A binder for this site on adenylate kinase from Bacteroidota faces a mixed chemical problem. Charged side chains lie among aromatic rings and polar loops, so it must cover greasy surface while leaving charges with partners or access to water. No experimental measurements are used here; the structures and binding effects are all computational predictions.

Target sequence: MKILIIGASGAGTTTLGQTLAQHTSYTHLDVDNYYWKPTKPSFQEKMPLAKRNQKLTADFNCLPKVIVSGSLISWGNEWLQAFDLVVFLYLPQKTRMERLRQREIQRHGEALHTHALIRQTSQAFLEWAAQYDDPNFTGRSLAVHQQWLQKLACPVLRLKGAIELEQKVIKVMALME

Starting binder: MERLKRRLIERLGPELYEALWTLPDERAEGLGQVFAKEIARLIAEGKATPEERRAFWAEYERMHGVYPDESLLN

Predicted complex (target, then binder):
């Protein structure tokens, strides 16, 4: 079985994917691990979307039991038919934004206040992420996710991200092979 | 375009410009909103064109696979 876990930033998709793989024979592929060229340590260069998609597709096609976490909405229409199950995690804005703020503090520490680039990029990210639930927001919003989910040919399991991780795992494993 | 790139670097700095192209997609989308506002200002000042804006966001989409906000692309 091939499974996608999708949701807003801060919804816990990566954690759920990692945990499911630890409890099963499934391999976890994190979309975020596909951004970077395998280059010298002096610079990390981001791969263009087409190259990232080609690499993820190659890895995905070799794995009969795979869990992918992350958003593939913009990566190509071929992903609409690639999965046997899609898990959608929804976390209310207040809780999701608190998790994101804490993650920024954990990731950057004092640099959030003392390093202009880190402060500016973190603030822009948090302001963007806060718009997910806004029906007028045209970026990668709740509305965009719901429209994409409606195009899927496979079952969609919708989970409230506020429930405990163990309960999310139980609910997903009940549908796995 | 090179002209729009130079003006954005002048307004926002070279580090923030580079970050737009090197950050993960979600974080780049946040910066994309900042850049969309600045490009709109440059157009209003006659220092950039709608064609330059369109080319800029076409390259952004090629790299990231998303547009920052459709209202900013018209």
């Amino acid at each position: 079985m091939k499974i996608l876990i999708i949701g807003a930033s801060g919804a816990g998709t990566t954690t759920l994917g990692q945990t499911l793989a630890q409890h099963t024979s499934y391999t976890h592929l994190d979309v975020d691990n596909y951004y970077w060229k395998p280059t010298k340590p002096s610079f990390q260069e981001k791969m263009p979307l087409a190259k990232r998609n080609q690499k993820l597709t190659a890895d995905f096609n070799c794995l009969p039991k795979v869990i992918v976490s992350g958003s593939l909405i913009s990566w190509g229409n071929e992903w609409l038919q690639a999965f046997d199950l899609v898990v959608f995690l929804y976390l209310p804005q207040k809780t999701r934004m608190e998790r994101l703020r804490q993650r920024e503090i954990q990731r950057h520490g004092e640099a959030l206040h003392t390093h202009a680039l880190i402060r500016q990029t973190s603030q822009a990210f948090l302001e963007w992420a806060a718009q997910y639930d806004d029906p007028n927001f045209t970026g990668r919003s709740l509305a965009v996710h719901q429209q994409w989910l409606q195009k899927l040919a496979c079952p969609v399991l919708r989970l409230k991200g506020a429930i405990e991780l163990e309960q999310k795992v139980i609910k997903v494993m009940a549908l796995m092979e | 375009m090179e002209r729009l790139k130079r003006r954005l670097i002048e307004r926002l700095g070279p580090e923030l410009y580079e970050a737009l192209w090197t950050l993960p997609d979600e974080r780049a989308e946040g910066l994309g909103q900042v850049f969309a506002k600045e490009i709109a200002r440059l157009i209003a000042e006659g220092k950039a064109t709608p064609e330059e804006r369109r080319a800029f966001w076409a390259e952004y989409e090629r790299m990231h696979g998303v547009y920052p906000d459709e209202s900013l692309l018209n």

Each design is made from, and compared with, the parent, meaning the best binder so far. Swaps are always in the binder.

Q: Is predicted binding tighter or looser after E15D+S71N?

A: Neither, really. In helix 2, the shorter D15 rests against target L117 just as E15 does, while loop position 71 has no lasting contact in either form. The parent stays.

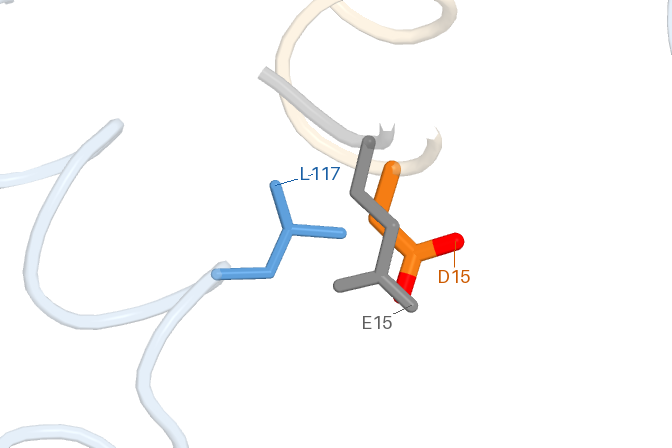
E15D beside target L117, with the old side chain gray, the new one orange and target residues blue. The close-ups each come from a single predicted structure, whose polar contacts are dashed; a bond that most other predictions lack is treated as absent in the text.

Q: Does L31R leave the target bound more firmly than the parent does?

A: No, far less firmly, by prediction. L31 in helix 3 leans on target T121, and with arginine the binder finds no reliable placement. This spot probably needs a nonpolar side chain, whether for that contact or for the binder's own fold. The swap is dropped.

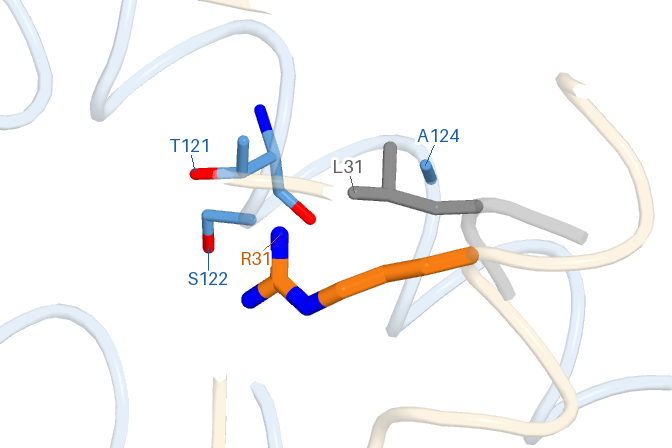
L31R with target T121, S122 and A124.

Q: Would E29G likely compromise the binder's hold on the target?

A: Yes, the predicted hold is much weaker. E29 in helix 3 lies against target W128, hydrogen-bonds to it and forms a salt bridge with target R140. The glycine design cannot be positioned with confidence, plausibly because glycine leaves the ring uncovered and loosens the helix. The parent stays.

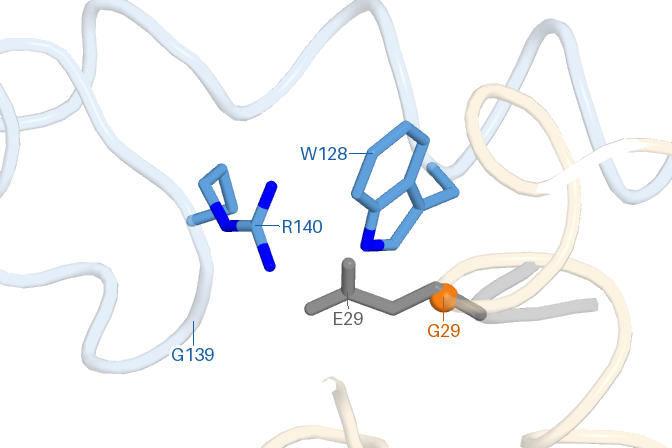
E29G with target W128, G139 and R140.

Q: Is E70P a gain or a loss for binding?

A: Seemingly a gain, as computed. This loop position trades a backbone hydrogen bond to target T138 for close contact with the same residue, while binder E26 loses some contact with target S9. Proline may stiffen the loop in a useful shape. This design becomes the parent.

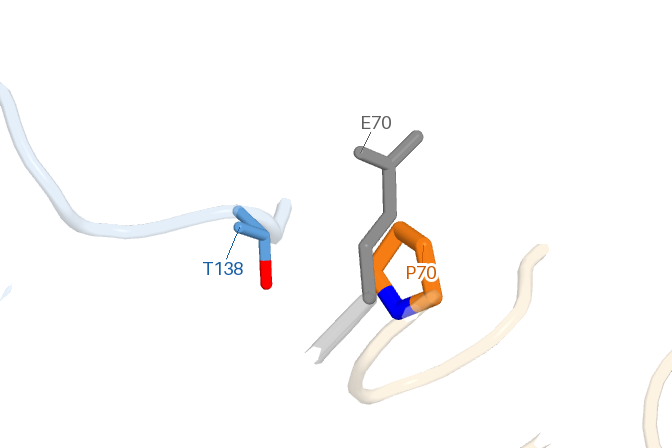
E70P beside target T138.

Q: Should E29Q+V66M be considered a gain-of-binding design?

A: Yes, it is predicted to gain binding. Q29 still covers target W128 but gives up the hydrogen bond to it and the salt bridge to target R140. Binder E26 now pairs with R140 instead, and binder D25 adds a backbone hydrogen bond to target Y35. In the loop, V66 grazes target S74, whereas M66 grazes R140. The rearranged charge pairing may help, though this design alone cannot separate the swaps. Both are carried forward.

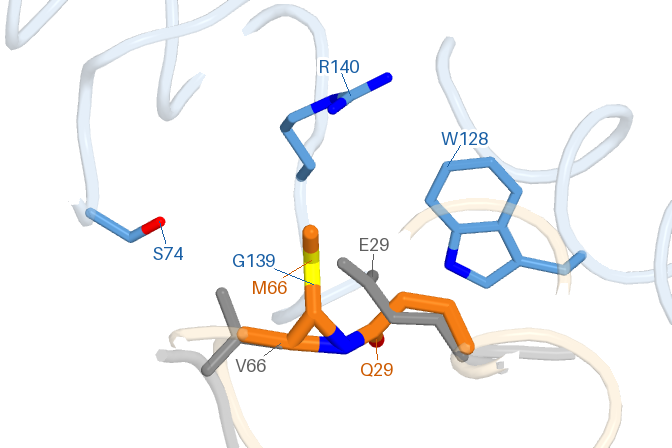
E29Q+V66M with target S74, W128, G139 and R140.

Q: Does Y67F disrupt the binder's association with the target?

A: No, modelled association is essentially unaffected. Either ring at this loop position only brushes target G139, so the tyrosine hydroxyl appears dispensable. The parent stays.

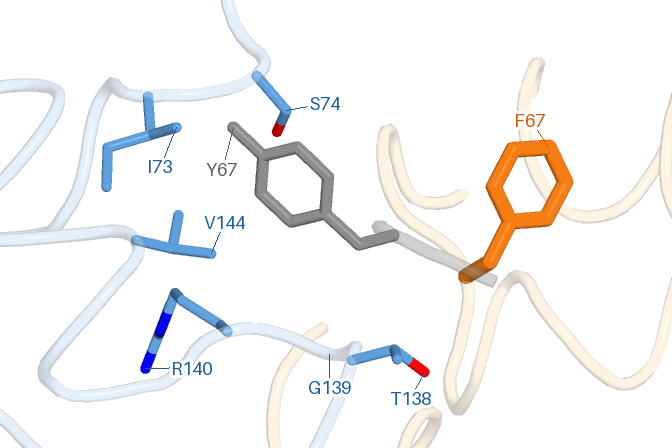
Y67F near target S74, T138, G139 and R140.

Q: Tighter or looser binding after A19R+P68G?

A: Much looser, by prediction. A19 in helix 2 lightly meets target L117 and T121, while loop residue P68 has no persistent contact. The new design has no dependable binding geometry. Arginine could crowd the target helix, or glycine could slacken the binder loop, but neither can be singled out. Both are dropped.

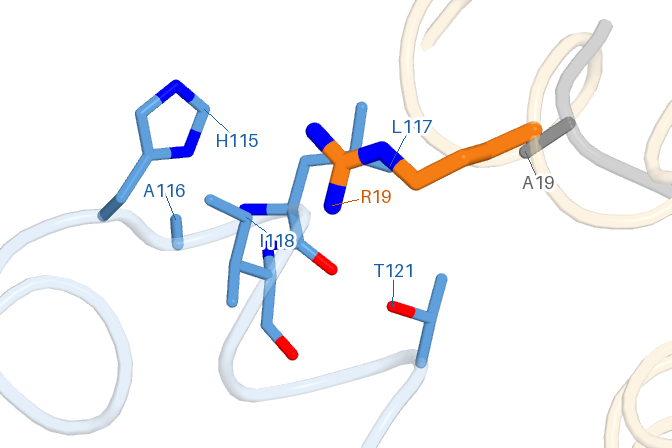
A19R, laid onto the earlier design's pose, near target A116, L117, I118 and T121.

Q: Would you expect T22S+E61R to bind the target more firmly than the parent does?

A: Yes, more firmly in the model. S22 in helix 2 skims target W36 and K46 as T22 does, and position 61 in helix 4 makes no stable contact before or after. The contacts do not explain the gain. The pair joins the parent.

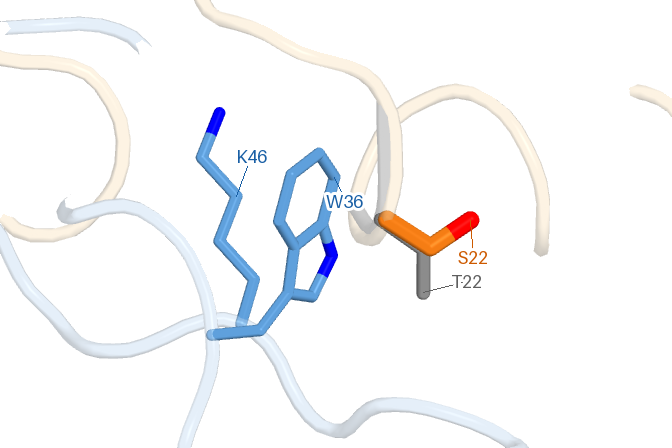
T22S beside target W36 and K46.

Q: Would R62K+S71T likely weaken the binder's hold?

A: Unlikely; the predicted hold stays about the same. In helix 4, K62 keeps the backbone-to-backbone hydrogen bond with target L49 but loses arginine's contact with target P48. Loop residue T71 reaches target T138, which S71 does not steadily do, and binder M66 settles against target S74. These changes may offset one another. Neither swap is kept.

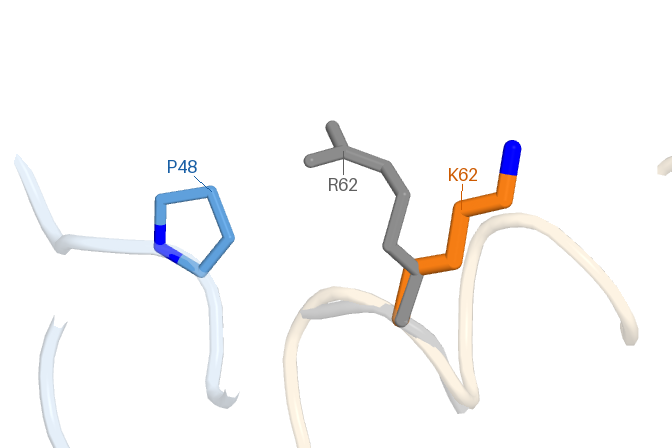
R62K beside target P48.

Q: In your view, is W57F a gain or a loss for binding?

A: Seemingly neither; the prediction is a wash. Neither aromatic side chain at this helix 4 position engages the target steadily, and an added contact between binder M66 and target S74 brings no evident benefit. The parent stays.

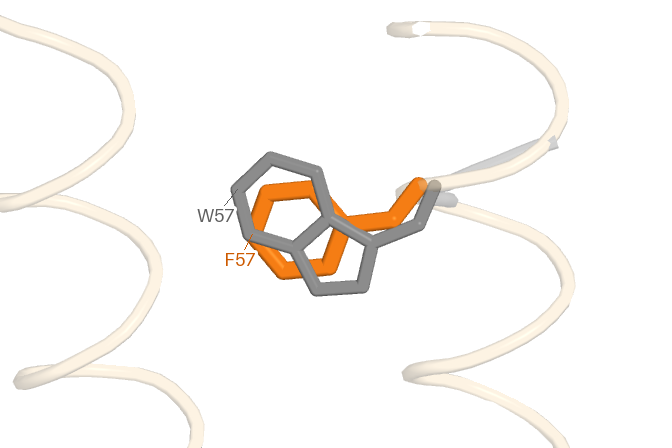
W57F, with no target residue close enough to be drawn.

Q: Should Q29E count as a gain-of-binding design?

A: No, it loses predicted binding. E29 regains its hydrogen bond to target W128 and its salt bridge to target R140, and binder M66 adds contacts with target S74 and G139. However, binder E26 loses its contact and salt bridge with R140. The two glutamates seem to compete for this arginine, with E26 the more useful partner. This isolated reversal supports a role for Q29 in the earlier gain, and Q29 stays.

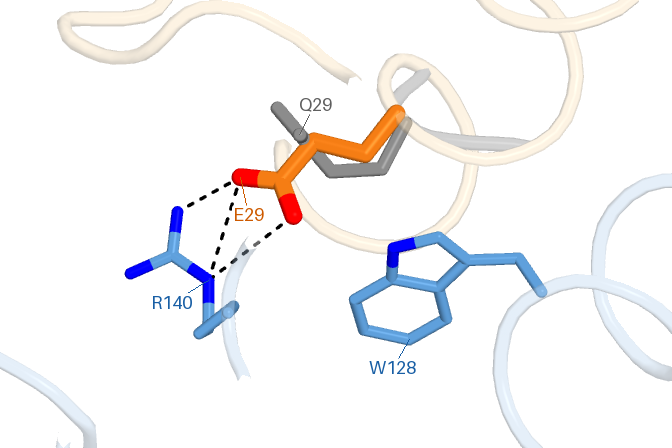
Q29E with target W128 and R140.

Q: Does L31N disrupt association with the target?

A: Yes, predicted association is badly disrupted. In this parent, L31 only grazes target T121 and A124, yet asparagine leaves the binder's placement uncertain. Since a long charged replacement and a small polar one both fare poorly, leucine may chiefly support the binder's own nonpolar packing. L31 stays.

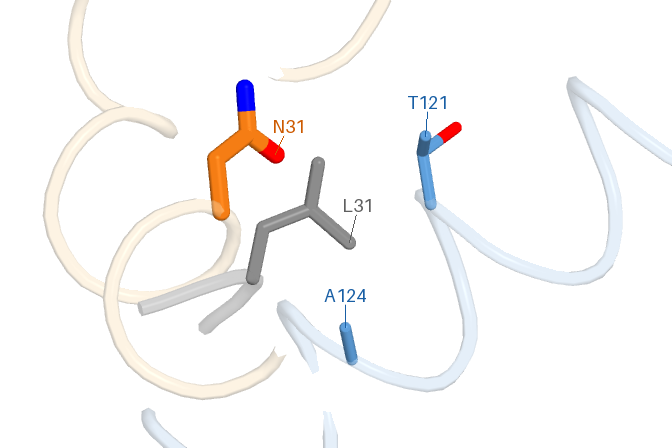
L31N with target T121 and A124.

Q: Is binding tighter or looser after E26Y+M66P?

A: Far looser, as modelled. E26 in helix 3 hydrogen-bonds to target S9, nestles against target F125 and W128, and pairs with target R140. Loop residue M66 contacts target I73 and R140. With both replaced, no convincing arrangement emerges. Tyrosine cannot supply the salt bridge and proline may distort the loop, so either could be responsible. Both are dropped.

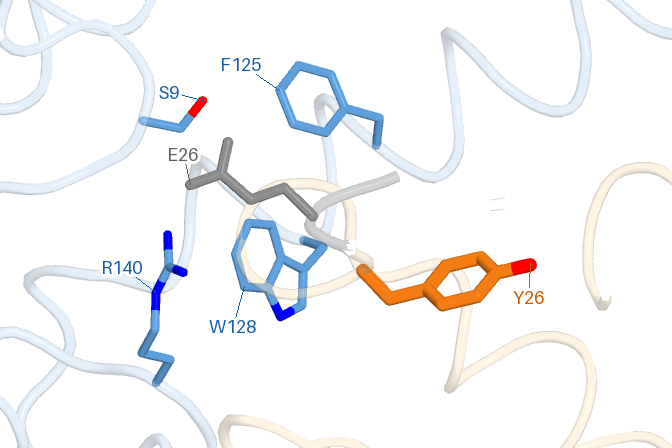
E26Y, laid onto the earlier design's pose, with target S9, F125, W128 and R140.

Q: Does Y60F+Y67I leave the target more firmly bound than the parent does?

A: Yes, firmer binding is predicted. Neither position 60 in helix 4 nor loop position 67 contacts the target consistently, before or after. Nearby, binder P68 gains a backbone hydrogen bond to target T138, and binder D69 exchanges its hydrogen bond to T138 for close packing. Binder L23 loses contact with target T121. The benefit may come indirectly from a resettled loop, with neither swap isolated. This design becomes the parent.

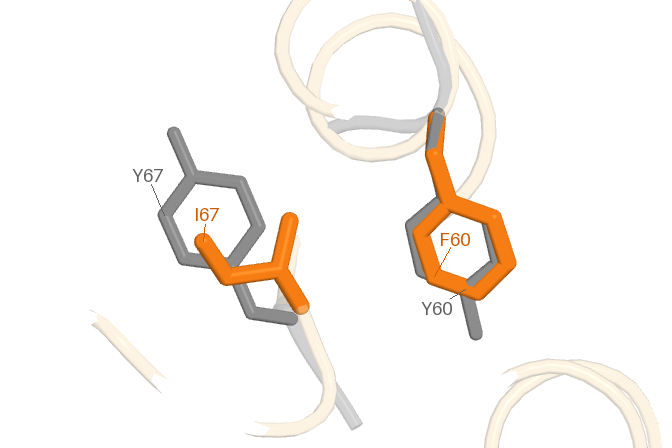
Y60F+Y67I, with no target residue close enough to be drawn.

Q: Would W21Q+M63D likely compromise the hold on the target?

A: Yes, severely, according to the prediction. Position 21 in helix 2 just brushes target K46 either way. In helix 4, D63 keeps a backbone hydrogen bond to target R52 but loses methionine's packing against target K46 and P48 and the backbone bond to target L49. Binder D25, R62 and P68 also lose contacts, while binder L31 and M66 gain some. A short carboxylate probably suits this patch poorly, although losing tryptophan could also unsettle the fold. Neither swap is kept.

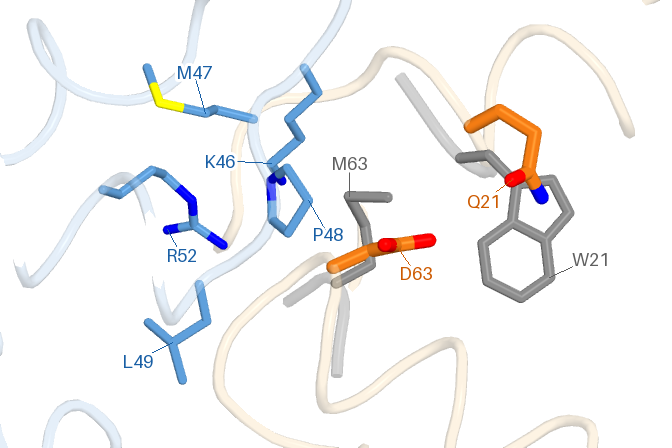
W21Q+M63D with target K46, M47, P48, L49 and R52.

The best design overall carries T22S+E29Q+Y60F+E61R+V66M+Y67I+E70P. It is predicted to bind far better than the starting binder, with a confidently modelled interface.

Final binder: MERLKRRLIERLGPELYEALWSLPDERAQGLGQVFAKEIARLIAEGKATPEERRAFWAEFRRMHGMIPDPSLLN

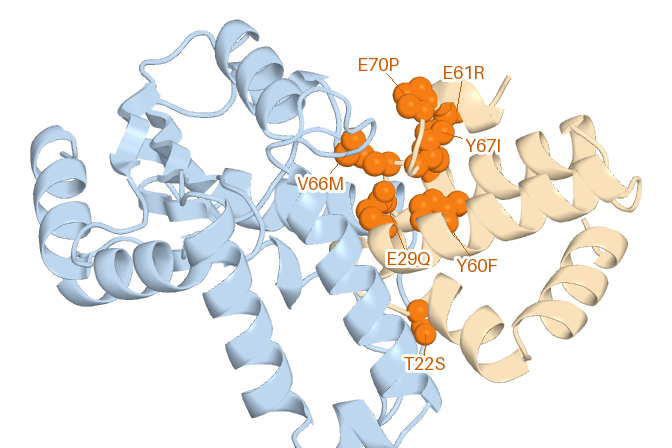
The whole final complex, with the target pale blue, the binder pale orange and side chains that differ from the start as orange spheres.

For this target, the predictions favor an interface centered on binder helix 3, with acids at 25 for target K46 and R52 and at 26 for target R140. Neutral glutamine at 29 covers target W128, and nonpolar leucine belongs at 31. Binder P24 against target Y35 and W36, R27 paired with target E104, and Q33 bonded to target Q131 also contribute contacts, though these positions, like 25, are never varied. Helix 4 supplies backbone bonds to target L49 and a long nonpolar side chain at 63 against target K46 and P48. The following loop, with proline at 70, lies along target T138.

The predictions argue against glycine or a competing acid at 29 and against charged or polar replacements at 31. They also disfavor A19R+P68G, E26Y+M66P and W21Q+M63D, each judged only as a pair.